# Editing a nanobody against maleate cis-trans isomerase

The target was maleate cis-trans isomerase from a Deltaproteobacteria bacterium.

Target sequence: MKLIGLISPNLSEDTLVDVYKILPEGIRIEGRALQVGTYTDSEFHRVEQSFADIVRDLARHPLDFLMVTGELFLSYKGPGSDRQVLELVKRMTPVPASTVLTAVVNGLRALGTRRVVMASPFPEDQDARLMRFLAHEGIEVVAHRCLGYENSTVIWTLPPETAYELASPLLREHPEVDGLYMPCNKWRTLSVIDRIEREFGKPVVTNTQAWVWEALRGMGMAKPILGYGRLLSSLKGMD

Starting nanobody: QVQLQESGGGLVQAGGSLRLSCAASGNTRSIKHMGWYRQAPGKEREFVAAINSNGGTDYADSVKGRFTISRDNAKNTVYLQMNSLKPEDTAVYYCASSPSNYWGQGTQVTVSS

Co-folded model of the target and the binder:
């Protein structure tokens, strides 16, 4: 059995349901929530103060990998702040670790995508920060659409069709882009990835898809996973 | 409880090599990952290298290509081969294990210019 430590801004059954739809058998999650309220700098600063204690608590478990999600928390201090978070984790434990932002960038690069459209549930100011982070990593967001939700509580109740309906016009309007990025672990995007890829012929990267892909690679468990897009089907096993 | 004991530190000229060892004892079957850290005077302890139970490795950017971590599971020992040493590598080197983050007492490495 393998155990992933998962630190997330907010953690609920719907988050885990989607993760377990794509995880291979024999992998379990030990999760911790940062308990982010609204998407504000004061909330991100508040949860940052407890982050090290949460890592220390998780590291008491026999983790095979530690994943930090929360792209808004990870990037609120500007480009490079996600790396500072990962460096802190690495100072505290020898457990292999990554962040969802590292995973998304690695996933986009692995699929050869440099120019994307972005569909998100976030407010404009948060999307602007994400776009600035991606630009610093060499990923251009050519256009974006967002839903303006200031917290995750409502986002998980949105049907997957909401994500498809937001993303489809972007892809039609921008045939020149290499792919689509859809952030947020609480946004139900997983079930529409294959449909979007088939319809538009372009790869889709989501937060949940990417961090699972990253963790499986980091644990040496990289076997193709079908039904959830090119990134997960591109996984190659060590056997 | 796990006890970790480092050895192999010392004084070496820049460009030289050292090999550190960390022997684990106690409840060693609970150990999944082992790693090396270092702390120079007046600085925070920093990550150097780690090796997981499957043999996968990770390195700090500052040591990639120069340092190699390896593990002998039968002896419950992890090694750090340090090549092309620089004065900046001067530090106390600590071994760590997971879970529960046990730490050794450290071994001094001094690289003279």
């Amino acid at each position: 059995m393998k155990l992933i430590g998962l630190i997330s801004p907010n953690l609920s059954e719907d988050t885990l349901v989607d993760v377990y739809k794509i995880l291979p058998e024999g992998i379990r999650i030990e999760g911790r929530a940062l308990q982010v309220g609204t998407y504000t700098d004061s909330e991100f600063h508040r949860v940052e103060q407890s982050f090290a204690d949460i890592v220390r608590d998780l590291a008491r478990h026999p983790l095979d990998f530690l994943m930090v999600t929360g792209e808004l928390f990870l990037s609120y201090k500007g480009p490079g702040s996600d790396r500072q978070v990962l460096e802190l984790v690495k100072r505290m434990t020898p457990v292999p670790a990554s962040t969802v932002l590292t995973a998304v960038v690695n996933g986009l690069r692995a699929l050869g995508t440099r120019r994307v459209v972005m569909a998100s549930p976030f407010p404009e100011d948060q999307d602007a920060r994400l776009m600035r982070f991606l630009a610093h990593e060499g990923i251009e967001v050519v256009a974006h659409r967002c839903l303006g939700y200031e917290n995750s509580t409502v986002i998980w109740t949105l049907p997957p069709e909401t994500a498809y309906e937001l993303a489809s016009p972007l892809l039609r309007e921008h045939p020149e882009v290499d792919g689509l990025y859809m952030p947020c672990n609480k946004w139900r995007t997983l079930s529409v990835i294959d449909r979007i890829e088939r319809e538009f012929g372009k790869p889709v990267v989501t937060n949940t898809q990417a961090w699972v892909w990253e963790a499986l690679r980091g644990m040496g468990m990289a076997k193709p996973i079908l039904g959830y897009g090119r990134l997960l089907s591109s996984l190659k096993g060590m056997d | 409880q796990v006890q970790l004991q480092e050895s192999g530190g010392g004084l070496v000229q820049a460009g030289g090599s050292l090999r550190l060892s960390c022997a684990a004892s106690g409840n060693t079957r609970s150990i999944k990952h082992m790693g090396w850290y270092r702390q120079a005077p007046g600085k925070e302890r920093e990550f150097v290298a780690a090796i997981n139970s499957n043999g996968g490795t990770d390195y700090a950017d500052s040591v990639k290509g120069r340092f190699t971590i390896s593990r002998d599971n039968a002896k419950n020992t992890v090694y750090l081969q340090m090549n092309s040493l620089k004065p900046e590598d001067t530090a106390v080197y600590y071994c760590a294990s997971s879970p529960s983050n046990y730490w050794g007492q450290g071994t001094q490495v001094t690289v003279s210019s």

All structures and binding effects here are model predictions, and experiments might show something different.

## Around the target's Pro94

The first step was S97G in the binder's CDR3 (numbered sequentially, not by an antibody scheme), where Ser97 only grazed the target's Pro94. Put simply, the edit was predicted to make the binder stick less tightly. The variant had no reliable docked position, perhaps because glycine loosened the base of the loop. The starting design remained the template, the best design so far.

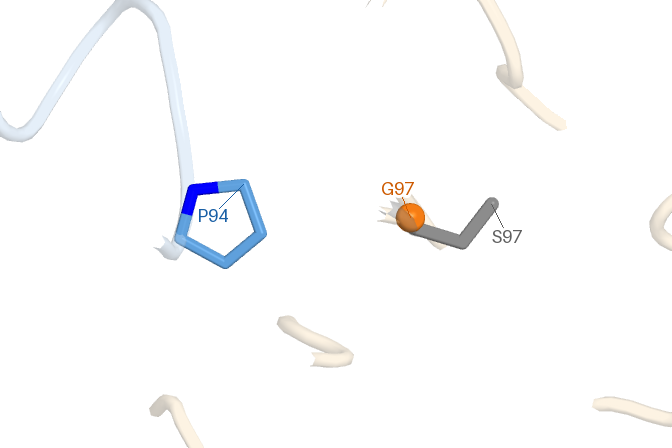
S97G near the target's Pro94, with the old side chain in gray, the new one in orange and target residues in blue. Each close-up shows one of several predicted models, with close polar atoms joined by dashes; the discussion ignores those that don't recur across predictions.

Next came H33N in CDR1. His33 hydrogen-bonded to the backbone of the target's Leu63 and rested against Asp64, Pro94, Val95 and Pro96. With this edit, the binder was expected to roughly match the template. Asn33 kept the hydrogen bond but packed only against Val95, suggesting that the bond mattered more than the breadth of the packing. The template kept histidine.

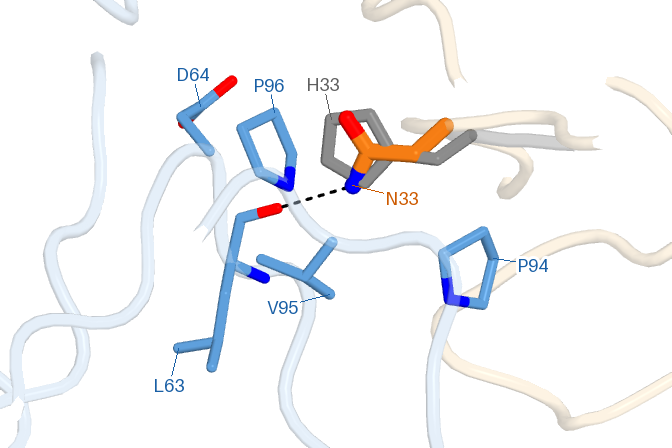
H33N with the target's Leu63, Asp64 and Pro94 to Pro96.

H33Y replaced the same histidine, the partner of the target's Leu63, with a larger ring. Relative to the template, it seemed in the model to strongly disfavor complex formation. No dependable binding arrangement emerged, and the edit was dropped. Tyrosine's hydroxyl probably lay too far out to reproduce the hydrogen bond.

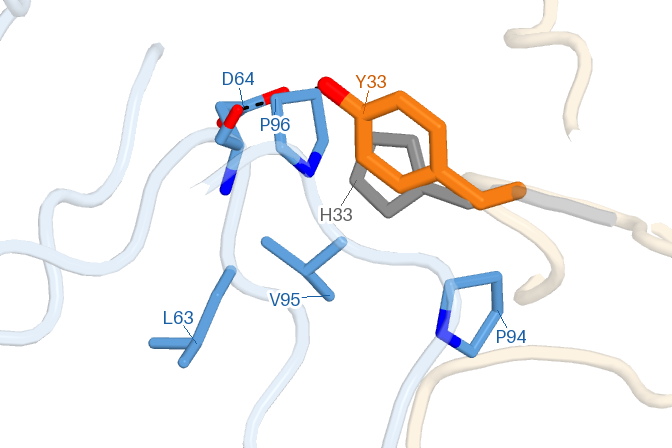
H33Y with the target's Leu63, Asp64 and Pro94 to Pro96.

N101S shortened a CDR3 asparagine that hydrogen-bonded to the backbone of the target's Met92. The predicted result was a looser hold on the target. The variant could not be placed with confidence, possibly because serine was too short to reach that backbone. Asn101 stayed.

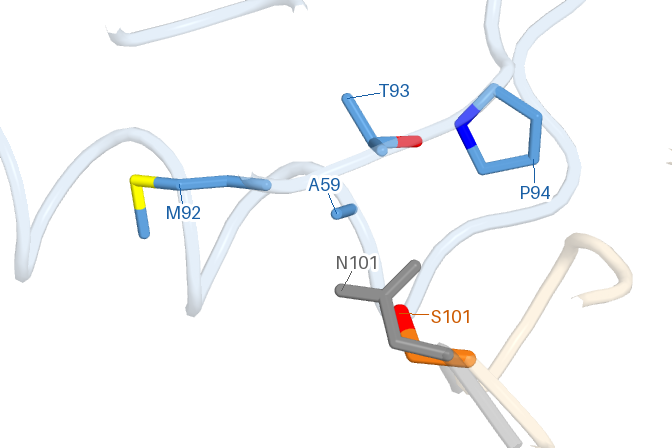
N101S with the target's Ala59, Met92, Thr93 and Pro94.

D58R reversed a charge in CDR2, where Asp58 formed a salt bridge with the target's Lys90. The variant was predicted to outperform the template as a binder, and it became the new template. Arg58 gave up the salt bridge, hydrogen-bonded to the backbone of the target's Pro94 and lay against Pro96. Arginine's long chain and hydrogen-donating tip likely suited this proline-rich loop, which offers nonpolar rings beside backbone carbonyls.

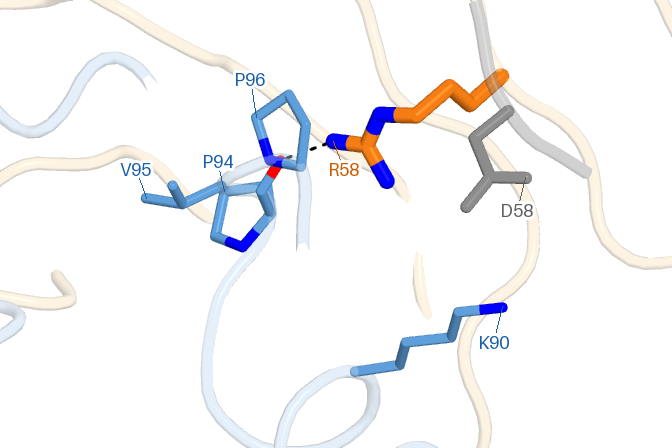
D58R with the target's Lys90 and Pro94 to Pro96.

## The CDR3 loop and the target's Ala59 to Pro62

P99T changed the CDR3 proline that nestled against the target's His61 and Pro62. Compared with the template, complex formation looked far less favorable in the prediction. The variant found no convincing fit and was set aside. Proline's ring may have both supplied a contact surface and fixed the bend of the loop.

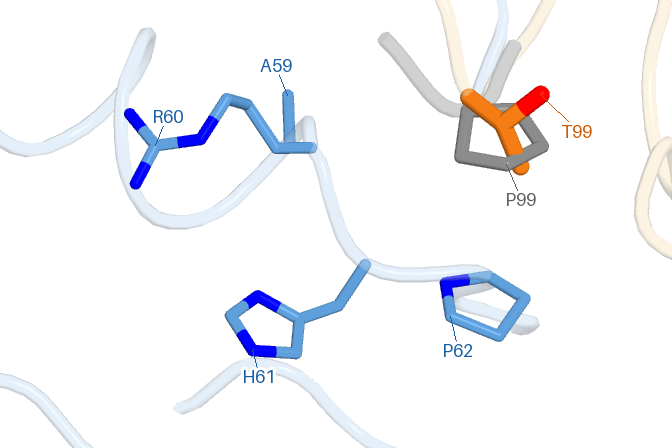
P99T with the target's Ala59 to Pro62.

The following step paired P99S with S100A. The binder's Pro99 leaned on the target's His61 and Pro62, while Ser100 made a backbone-to-backbone hydrogen bond with Ala59. Together, the edits were expected to make the binder stick less tightly. Ser99 made no lasting contact, Ala100 only brushed the target's Ala59 and Arg60, and the binder's His33 lost its bond to Leu63. The loop may have shifted, though neither edit could be blamed alone. Neither was kept.

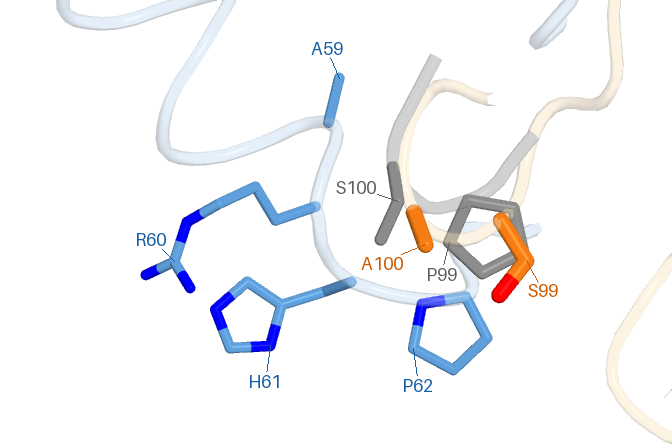
P99S and S100A with the target's Ala59 to Pro62.

P99K put a long, charged side chain in place of the ring that met the target's His61 and Pro62. The template was predicted to remain the better binder by a wide margin, so Pro99 stayed. The lysine variant had no trustworthy docked arrangement. Like threonine and serine, lysine lacks the ring that probably held this turn in shape.

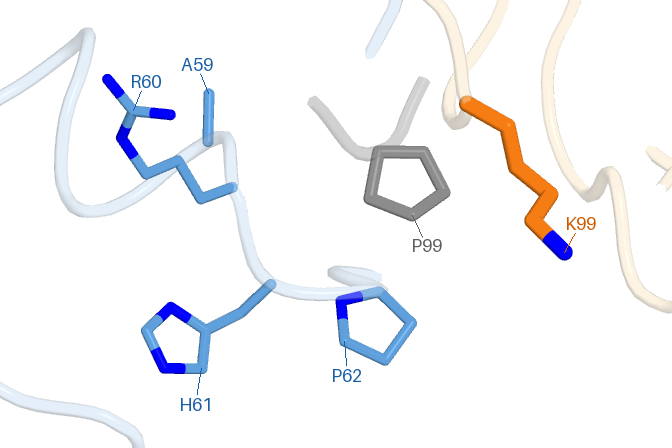
P99K laid onto the earlier design's pose, with the target's Ala59 to Pro62.

S98A removed the hydroxyl from a CDR3 serine that sat against the target's Pro94. Relative to the template, the edit appeared to favor the modelled complex, and it was carried forward. Ala98 touched the same proline. A methyl group was plausibly a better neighbor for that nonpolar ring than a hydroxyl, which is costly to bury without a partner.

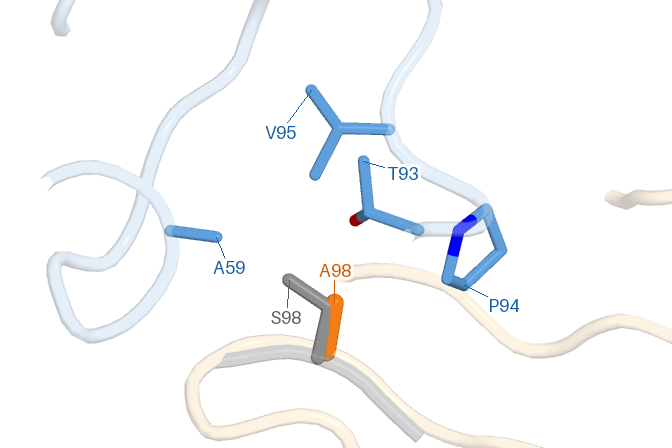
S98A with the target's Ala59 and Thr93 to Val95.

S100G removed the side chain from the binder's Ser100, whose backbone bonded to the target's Ala59. In short, the binder was predicted to stick more tightly, and Gly100 joined the template. The Ala59 bond survived, although the binder's Asn101 lost its hydrogen bonds to the target's Met92 backbone and Thr93. The contacts did not explain the gain. Glycine may have allowed a less strained turn.

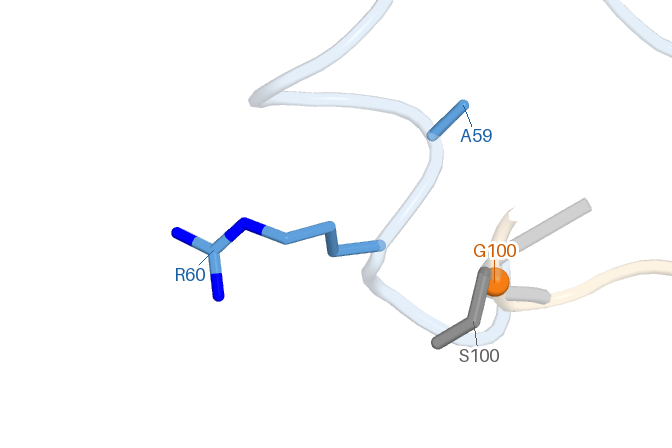
S100G with the target's Ala59 and Arg60.

G100A then added a methyl group to that glycine, still bonded to the target's Ala59. Against this variant, the template was expected to be the better binder, and it kept Gly100. Ala100 preserved the Ala59 bond, and the binder's Asn101 even regained both hydrogen bonds. Since glycine beat both serine and alanine, backbone freedom here probably counted for more than those bonds.

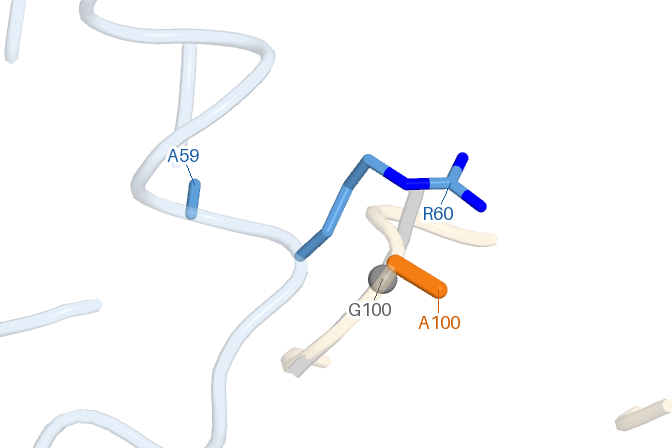
G100A with the target's Ala59 and Arg60.

## CDR1 and its neighbors along the target's Pro94 to Pro96

S97G was tried again on the updated template, where the binder's Ser97 still made only slight contact with the target's Pro94. The edit again seemed to disfavor complex formation in the model and was left out. This time the variant docked, with Gly97 skimming the same proline. The unchanged contact suggested that serine's role was to support the loop.

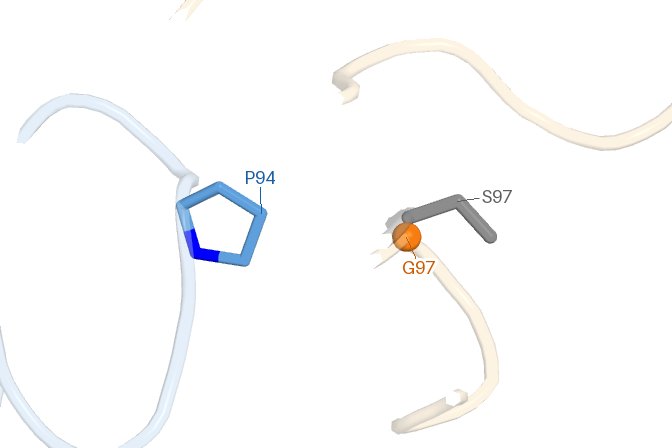
S97G in the updated template, near the target's Pro94.

One step combined M34V in CDR1 with N52S in CDR2. Met34 lightly touched the target's Pro94, and Asn52 had no consistent target contact. The pair was predicted to tighten binding, and both entered the template. Val34 still grazed Pro94, and Ser52 just reached Pro96. The binder's Asn54 regained a hydrogen bond to the target's Met219 backbone, seen in the starting design, while its Lys32 lost one to the Pro62 backbone. The smaller side chains may have let the loops settle differently, but neither edit could be credited alone.

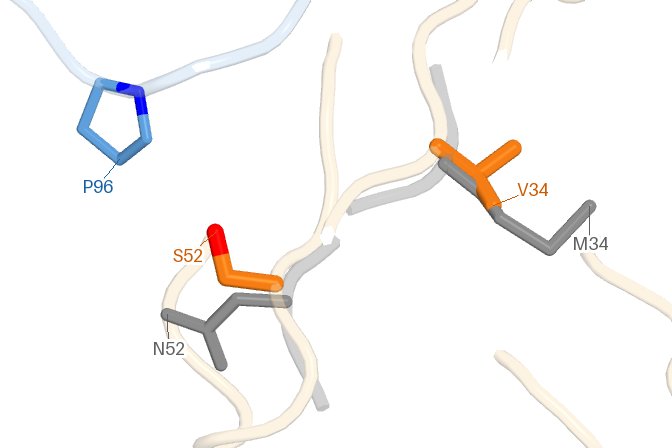
M34V and N52S with the target's Pro96.

H33T returned to the binder's histidine that bonded to the target's Leu63 and contacted Asp64 and Pro94 to Pro96. The template was expected to far outperform this variant, and His33 stayed. Thr33 touched only Pro94 and lacked the hydrogen bond. Histidine and asparagine can both donate that bond from a similar distance, whereas threonine was probably too short and tyrosine too long.

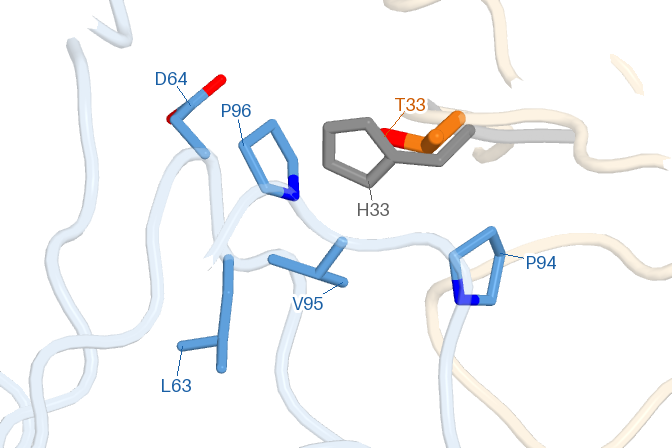
H33T with the target's Leu63, Asp64 and Pro94 to Pro96.

G35A added a methyl group in CDR1, where Gly35 lay at the edge of the target's Pro94. Relative to the template, the computed complex was less favorable, so the edit was dropped. Ala35 made fuller contact with Pro94, but the binder's Asn54 lost its bond to the target's Met219. The extra bulk may have nudged the binder out of position.

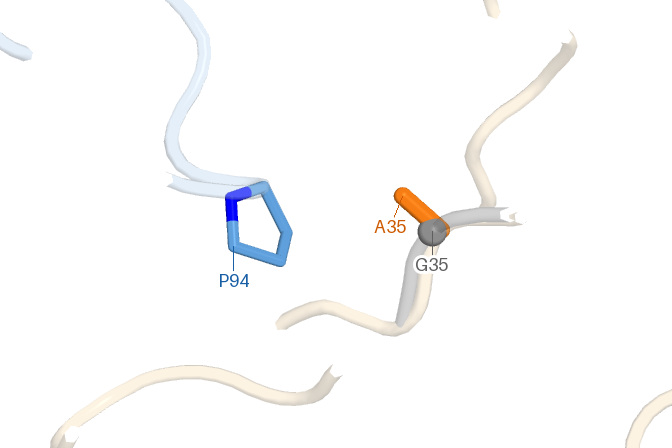
G35A with the target's Pro94.

H33M and A98F were made together. The binder's His33 held the target's Leu63 backbone and contacted Asp64 and Pro94 to Pro96, while Ala98 also met Pro94. Put simply, the pair was predicted to make the binder stick much less tightly, and neither edit was kept. No credible docked structure emerged. Methionine could not donate histidine's hydrogen bond, and phenylalanine may have crowded Pro94, but their effects were not separated.

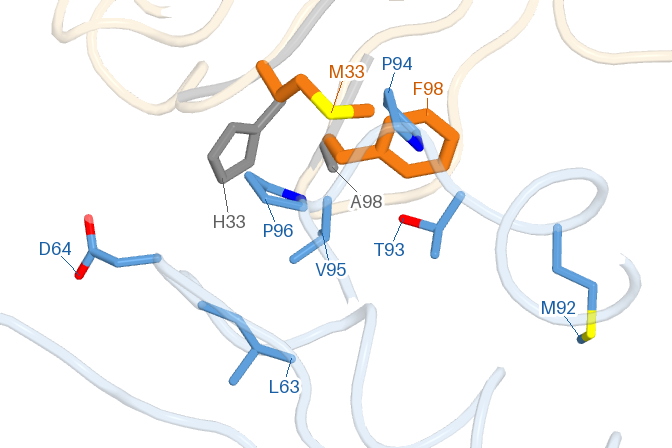
H33M and A98F laid onto the earlier design's pose, with the target's Leu63, Asp64 and Met92 to Pro96.

## The whole interface

The best design carried M34V, N52S, D58R, S98A and S100G. It was predicted to bind far better than the starting nanobody, with a confidently modelled interface.

Final nanobody: QVQLQESGGGLVQAGGSLRLSCAASGNTRSIKHVGWYRQAPGKEREFVAAISSNGGTRYADSVKGRFTISRDNAKNTVYLQMNSLKPEDTAVYYCASAPGNYWGQGTQVTVSS

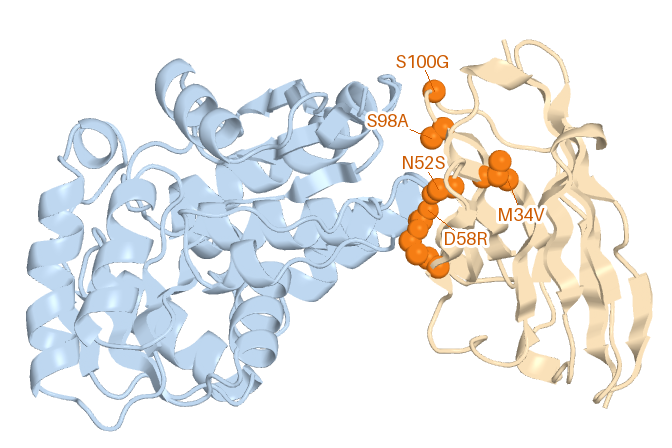
The final complex, with the target in pale blue, the binder in pale orange and side chains that differ from the start as orange spheres.

The predictions favored a close fit around two target loops, His61 to Asp64 and Thr93 to Pro96. At binder position 33, they favored a mid-length hydrogen-bond donor for the target's Leu63 backbone, either histidine or asparagine. Around the target's Pro94, they favored arginine at binder position 58, alanine at 98 and glycine at 35. CDR3 did best with Ser97, Pro99 against the target's His61 and Pro62, and Gly100 bonded to Ala59. Val34 and Ser52 were supported only as a pair.

Other binder contacts persisted without being tested. Lys32 and Glu44 formed salt bridges with the target's Asp64 and Arg91, respectively. Tyr37 bonded to the target's backbone at Lys90 and Thr93, and Asn54 at Met219.

The predictions argued against replacing the binder's Pro99, putting tyrosine or threonine at 33, glycine at 97 or serine at 101, and adding even a methyl group at 35 or 100. On this target, extra contacts alone did not reliably improve predicted binding.